# A nanobody on the strands of a yeast rRNA methyltransferase

The starting design is a 113-residue nanobody that sits against several strands and neighboring loops of its target, the 25S rRNA adenine-N(1) methyltransferase from Saccharomycetales.

Target sequence: MILQQDFMKRDLPKSDKEKYNLISCSLVLNFVPSHEERGQMLKRITQFLKKPVASIDKSQQLRLLSSLFLVLPLPCVTNSRYLDKEHLQKIMKSLGFTQTFYHEAKKVAYWIFDWDGKIQRNASFTKKELHSGSNRNNFCITL

Starting nanobody: DVQLQASGGGSVQAGGSLRLSCVASQNKYPFFSVGWYRQVPGSQRERVALIVDGVIFYAGSVEGRFTISRDNAKNSIYLQMNNLKPEDSAVYYCRAINNDDYWGQGTQVTVSS

Backbone model:
Amino acid sequence: MILQQDFMKRDLPKSDKEKYNLISCSLVLNFVPSHEERGQMLKRITQFLKKPVASIDKSQQLRLLSSLFLVLPLPCVTNSRYLDKEHLQKIMKSLGFTQTFYHEAKKVAYWIFDWDGKIQRNASFTKKELHSGSNRNNFCITL
Amino acid sequence: DVQLQASGGGSVQAGGSLRLSCVASQNKYPFFSVGWYRQVPGSQRERVALIVDGVIFYAGSVEGRFTISRDNAKNSIYLQMNNLKPEDSAVYYCRAINNDDYWGQGTQVTVSS
Repeated sequence: MILQQDFMKRDLPKSDKEKYNLISCSLVLNFVPSHEERGQMLKRITQFLKKPVASIDKSQQLRLLSSLFLVLPLPCVTNSRYLDKEHLQKIMKSLGFTQTFYHEAKKVAYWIFDWDGKIQRNASFTKKELHSGSNRNNFCITL
Repeated sequence: DVQLQASGGGSVQAGGSLRLSCVASQNKYPFFSVGWYRQVPGSQRERVALIVDGVIFYAGSVEGRFTISRDNAKNSIYLQMNNLKPEDSAVYYCRAINNDDYWGQGTQVTVSS
């Protein structure tokens, strides 16, 4: 298990050599107790990703993809009052991430989000009930 | 430093099969993600198949026809391509990611009608 406090206190990268093309957040976010800290962790991930390169020469057309591999327990997006798959996409898009792959297993959901290379500082998402029901959990992400 | 060598491309008629291989020269650290990409001249490189932390993803255009696999003992990544179509013609590149990001040099696949 990756300790969230270690990541959130880690020094920011000083150069692209200290950044990554792929970051895994696999069954980590669901152990973060604060709705706000969940959002801040996702936001902080963009600071550790390399900017995707769109430059192309004639011999090679190359786009470097910078991505997040996200894994959550399936009920976090299928049985929550405050989050569903569509709302997660909105949050992620506000941070510059586009969902490019999704896979749903019996108990977990998997995403690949591709980052556009722009650090977003003005995204805001407050707690808002999306689905009612006494049998729904309260998993929530705020920014 | 790790080098990826892609091979197994060639010419085949539509409906045929090819198996691509990608061998890493060495791997001091396990690759977290491996995959195959393809590119037609003038277009951006597109993802075809990925394994990320043991989870397999396919592009919709190849799902059911292509199978990605890996053999960690041989430092090898494979793409089995069945029921090939002319639109599958491209240069195919393998990619492997650990703390660093590595690309193969590509292997040409040409599917004729």

Numbering runs sequentially along each chain, without an antibody scheme. In the nanobody's second binding loop, CDR2, Leu50, Val52, Val55 and Phe57 cover a largely aromatic patch around target Phe69, Phe101 and Tyr110. Phe32 in CDR1 and Ile97 in CDR3 meet target Leu22, while framework Arg47 forms a salt bridge with target Asp114.

All structures and outcomes here reflect a computer model's view of the interface, and none was measured in a lab. Each variant is built from and compared with the baseline, the best design up to that point.

## CDR1 and the CDR2 face

The first variant changes Tyr29 to Glu, and the predicted verdict is inconsequential. Neither side chain keeps a contact with the target from this CDR1 position, which may be why a charge can replace a ring. Tyr29 stays.

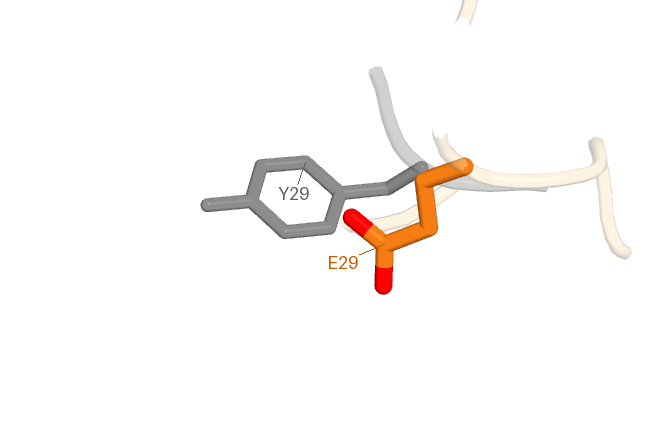
Tyr29 to Glu, with the old side chain gray and the new one orange; target residues, blue in close-ups, are too distant to appear here. Here and below, any dashes link polar atoms that lie close in one sampled model; the discussion ignores those that don't recur across predictions.

Changing Asp53 to Met together with Val55 to Gln has a strongly unfavorable effect on predicted binding. In the baseline, Asp53 grazes target Phe69, and Val55 rests on target Phe69 and Tyr110. The variant cannot be placed reliably. A polar amide may suit those rings poorly, but either change could be responsible.

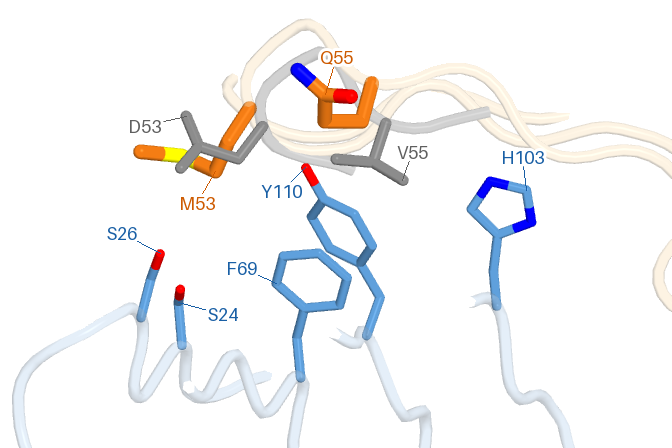
Asp53 to Met and Val55 to Gln, near target Ser24, Phe69 and Tyr110.

Given Phe57 to Tyr, the variant is expected to fall far short of the baseline. Phe57 lies among target Phe69, Phe101, His103, Tyr110 and Ile112, and with tyrosine no convincing binding arrangement emerges. The only addition is a hydroxyl, which may lack room or a hydrogen-bond partner.

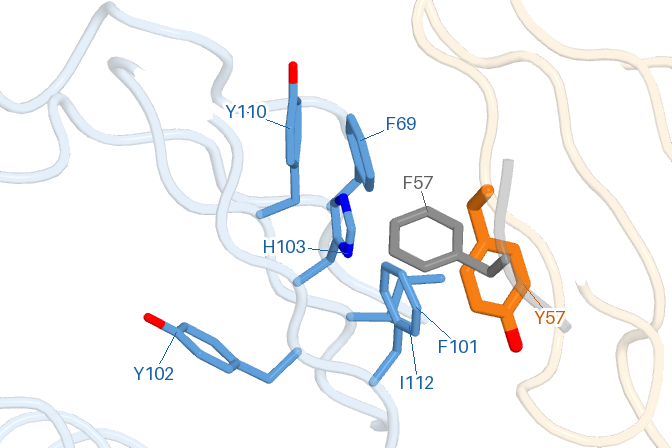
Phe57 to Tyr, among target Phe69, Phe101, His103, Tyr110 and Ile112.

For Gly54 to Asp, the computed verdict is no real difference. Neither residue holds a target contact from this spot in CDR2. Nearby, binder Leu50 gains target Ile112, and binder Val55 trades target Phe69 for His103, with no apparent net benefit. Gly54 stays.

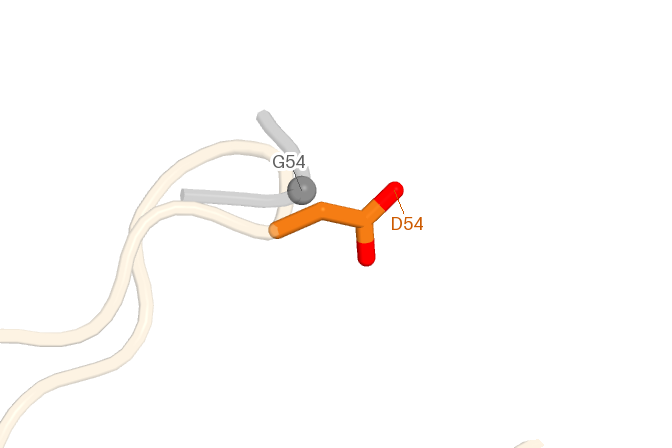
Gly54 to Asp, with no target residue near enough to draw.

The modelled effect of Val52 to Ala is highly unfavorable for binding. Valine leans on target Phe69, whereas the alanine variant has no dependable pose. Removing two methyl groups probably takes away needed hydrophobic packing.

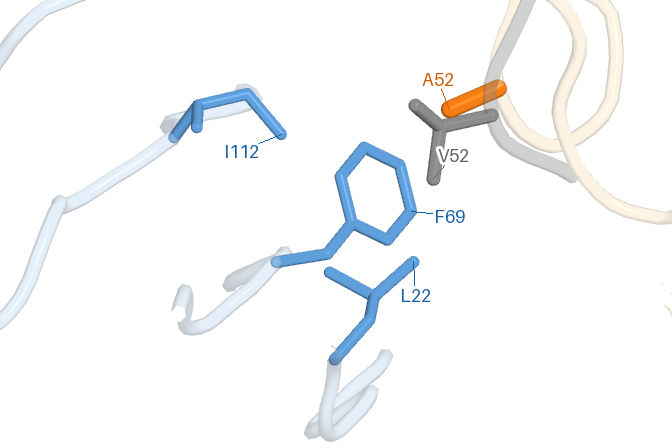
Val52 to Ala, beside target Leu22, Phe69 and Ile112.

## The CDR3 edge and the aromatic patch

With Asp101 changed to Gln, the variant is expected to roughly equal the baseline. This CDR3 residue keeps its contact with target Asn21 and now reaches target Leu64, while binder Arg47 loses target Leu65. The negative charge seems dispensable, but the change is not kept.

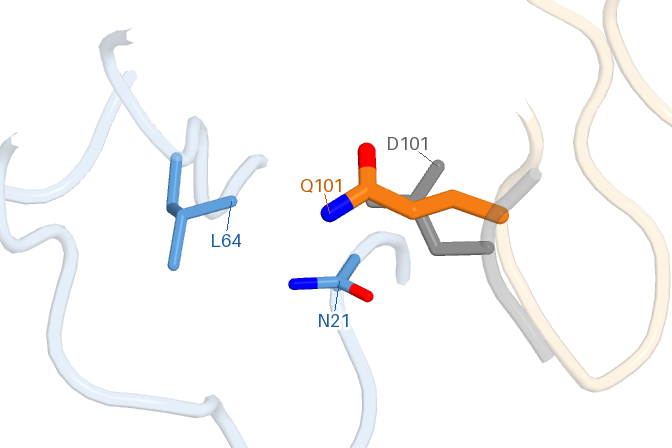
Asp101 to Gln, next to target Asn21 and Leu64.

Val52 to Leu is predicted to be detrimental. Leucine keeps valine's contact with target Phe69 and adds target Ile112, but binder Arg47 comes off target Leu65. The longer, differently branched side chain may fit less well despite touching more.

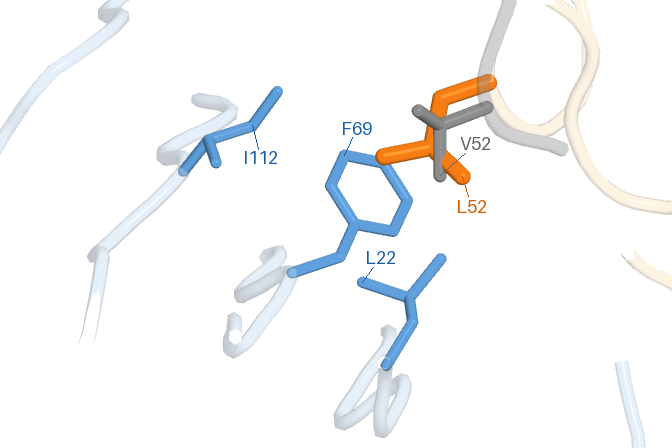
Val52 to Leu, with target Leu22, Phe69 and Ile112.

Pairing Val55 to Thr with Phe57 to Asp has a very unfavorable effect on computed binding. Both original residues lie on the target's aromatic patch, and the variant's placement is uncertain. Burying a carboxylate in place of a phenyl ring is likely costly, though threonine also adds polarity and the two effects cannot be separated.

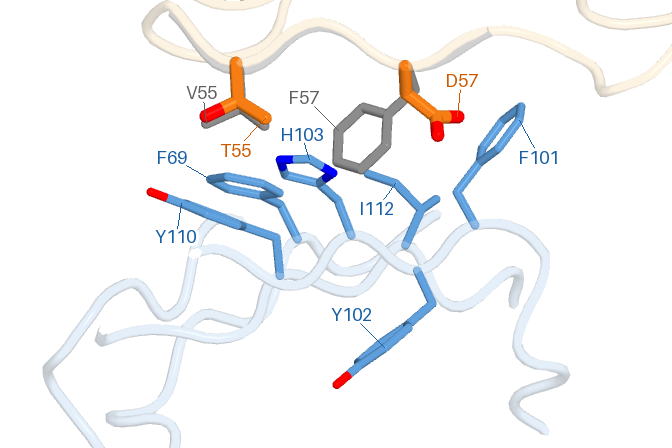
Val55 to Thr and Phe57 to Asp, laid onto the baseline's pose near target Phe69, Phe101 and Tyr110.

## CDR1 and CDR2 across the strands

Given Phe32 to Leu and Tyr58 to Phe, the variant is expected to surpass the baseline in binding. Leu32 keeps the contacts with target Leu22 and Ser24 but gives up target Phe69. Binder residue 58 only brushes target Phe101, with or without its hydroxyl. The smaller leucine may ease crowding, although neither change is tested alone. Both enter the baseline.

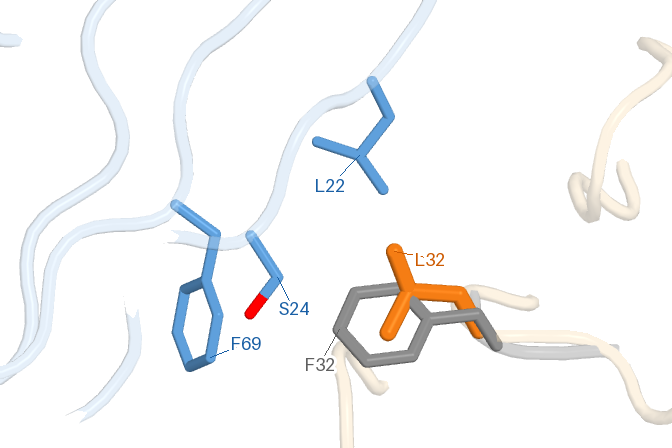
Phe32 to Leu, beside target Leu22, Ser24 and Phe69.

The predicted verdict on Phe57 to Ser is severely detrimental. The ring that spans target Phe69, Phe101 and their neighbors is gone, and no trustworthy pose remains. Small, polar serine presumably cannot fill that space. Taken with the tyrosine variant, this suggests a need for a large, wholly nonpolar side chain.

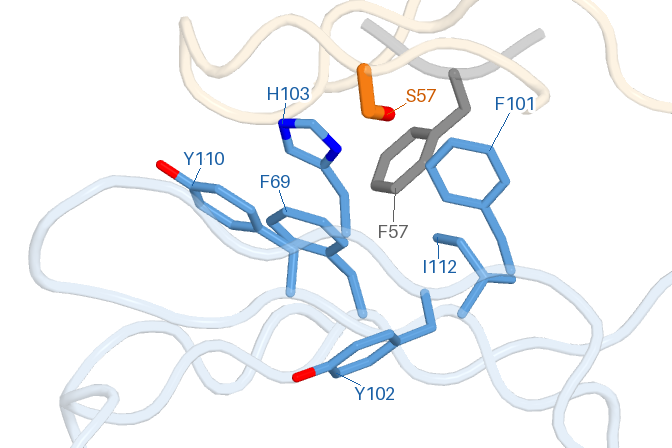
Phe57 to Ser, facing target Phe69, Phe101, His103, Tyr110 and Ile112.

Leu50 to Gln has an unfavorable effect on modelled binding. Leucine rests against target Phe101, while glutamine only skims target Phe101 and Ile112. Binder Leu32 also loses target Ser24, and binder Asp53 loses target Phe69. New hydrogen bonds, from binder Arg47 to target Ser67 and binder Arg95 to the backbone of target Leu65, apparently do not repay the lost packing.

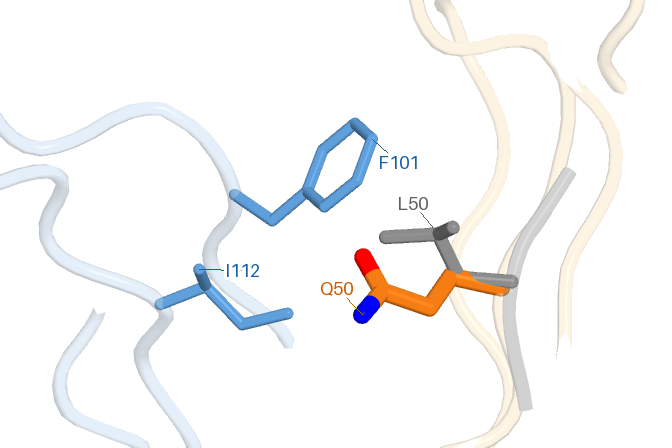
Leu50 to Gln, near target Phe101 and Ile112.

With Val52 changed to Phe, binding is expected to fall well below the baseline's. Valine's contact with target Phe69 gives way to an unresolved pose, plausibly because the ring is too bulky. Since alanine and leucine also fare worse, the space appears to be valine-sized.

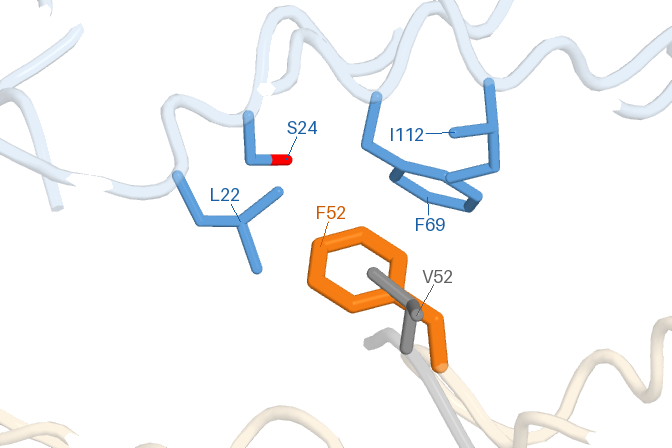
Val52 to Phe, with target Leu22, Ser24, Phe69 and Ile112.

## CDR3 and the target's loops

Asn99 to Phe comes out as strongly detrimental in the prediction. Asparagine sits against target Tyr20, which phenylalanine hardly reaches. Two nearby rings need not stack, though this small contact change does not explain so large a drop.

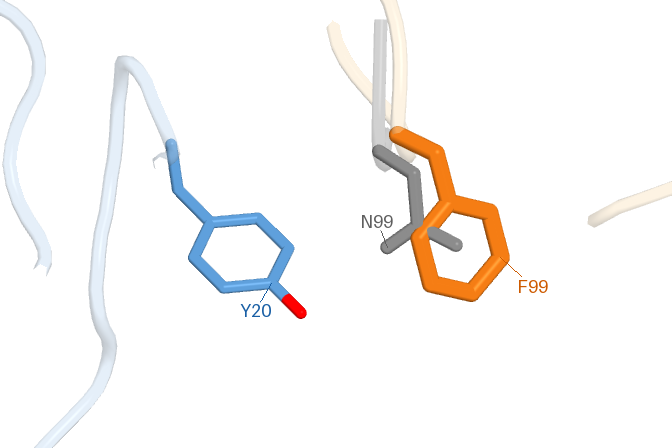
Asn99 to Phe, beside target Tyr20.

The computed effect of Arg95 to Tyr is unfavorable for binding. Arginine lightly touches target Asn21 and Leu65, and tyrosine makes no lasting contact. Binder Ile97 gains target Asn21, but binder Leu32 and Trp103 lose target Ser24 and Leu62, respectively. The rigid ring may shift how the nanobody sits.

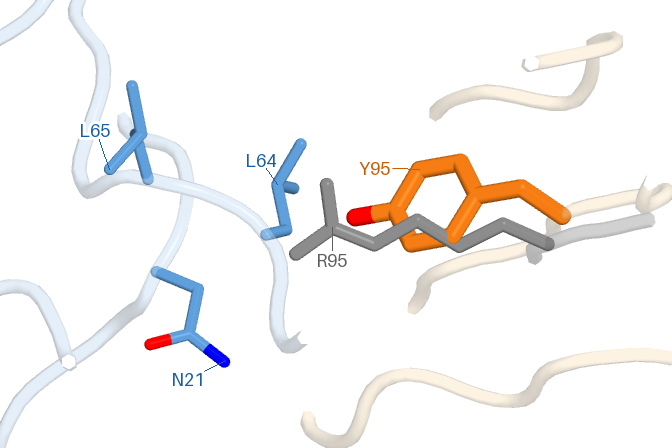
Arg95 to Tyr, near target Asn21, Leu64 and Leu65.

## Around target Leu22 and Ser24

Given Leu32 to Pro, the variant is expected to trail the baseline by a wide margin. Proline loses leucine's hold on target Leu22 and Ser24, and its constrained backbone may distort CDR1. A hydrogen bond appears between binder Asp53 and target Ser24, but does not seem to compensate.

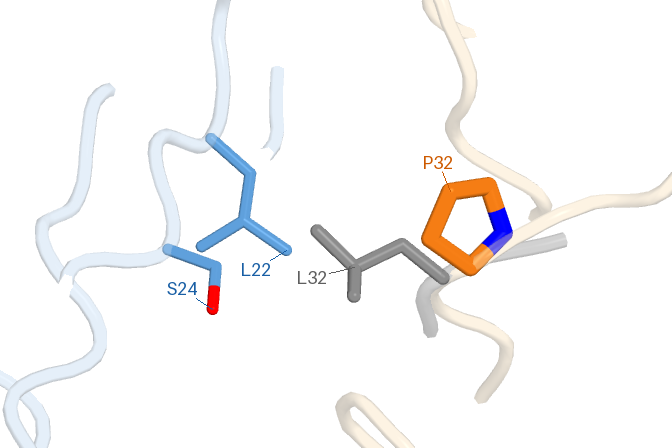
Leu32 to Pro, with target Leu22 and Ser24.

For Asp53 to Glu, the predicted verdict is beneficial. Glutamate keeps aspartate's packing against target Phe69 and adds a hydrogen bond to target Ser24. The extra methylene probably lets the same charge reach that hydroxyl while the surrounding contacts stay intact. Glu53 joins the baseline.

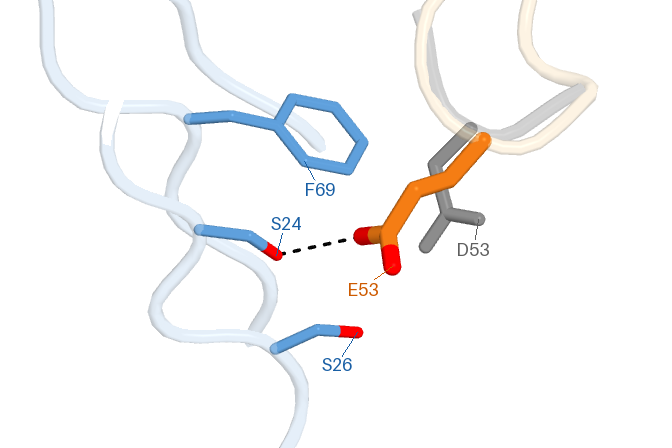
Asp53 to Glu, near target Ser24, Ser26 and Phe69.

Ser33 to Leu has a favorable effect on predicted binding. Serine in this CDR1 position scarcely meets target Leu22, whereas leucine settles against it, likely extending the hydrophobic cluster. Binder Val55 also gains target His103 and binder Asp101 hydrogen-bonds to target Asn21, although binder Leu50 leaves target Phe101. Leu33 is carried forward.

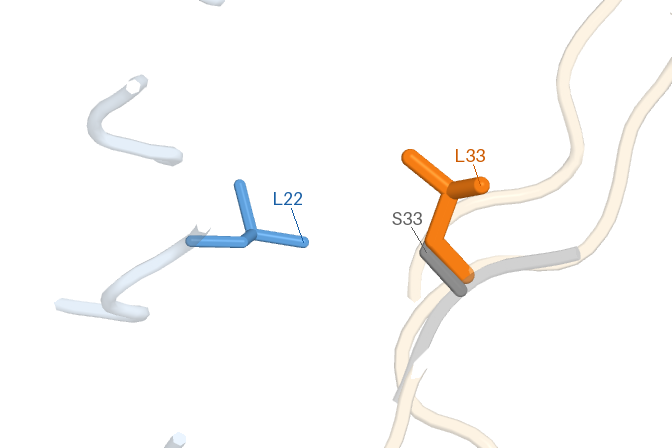
Ser33 to Leu, beside target Leu22.

With Ile97 changed to Thr, the variant is expected to bind far less well than the baseline. Isoleucine presses on target Leu22, while the smaller, more polar threonine has no stable partner. Binder Leu32 loses target Ser24, and binder Asp101 loses its hydrogen bond to target Asn21. Binder Leu50 regains target Phe101 and binder Arg47 hydrogen-bonds to target Ser67, but the loosened cluster seems to matter more. Ile97 stays.

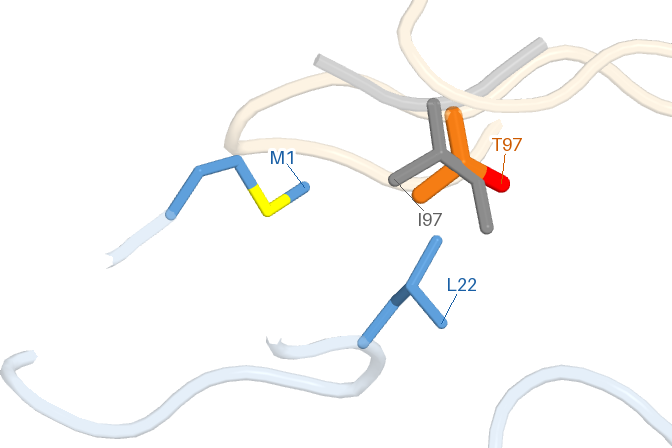
Ile97 to Thr, near target Met1 and Leu22.

## What this target wants

The best design carries Phe32 to Leu, Ser33 to Leu, Asp53 to Glu and Tyr58 to Phe. It is predicted to bind far better than the start, with a confidently modelled interface.

Final nanobody: DVQLQASGGGSVQAGGSLRLSCVASQNKYPFLLVGWYRQVPGSQRERVALIVEGVIFFAGSVEGRFTISRDNAKNSIYLQMNNLKPEDSAVYYCRAINNDDYWGQGTQVTVSS

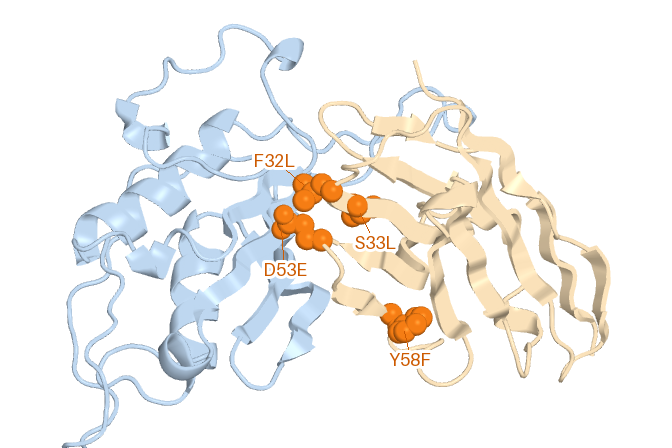
The final complex, with the target pale blue, the binder pale orange and side chains that differ from the start as orange spheres.

The predictions favor closely fitted nonpolar side chains on two neighboring patches. Around target Phe69, the binder does best with phenylalanine at 57 and valine at 52. Binder Val55 sits there too, though it is never changed alone, and leucine is preferred to glutamine at 50. Around target Leu22, the favored binder residues are aliphatic: Leu32, Leu33 and Ile97.

Polar residues are favored where they reach a partner, as binder Glu53 does with target Ser24. The final model also has binder Arg47 bonding to target Thr100 and Asp114, and binder Trp103 to the backbone of target Leu62, though neither position is varied. Binder positions 29, 54 and 101 each tolerate the one substitution tried.

On the binder, the predictions argue against adding polarity at 50, 57 or 97, resizing Val52, putting proline at 32, and replacing Arg95 or Asn99 with an aromatic ring.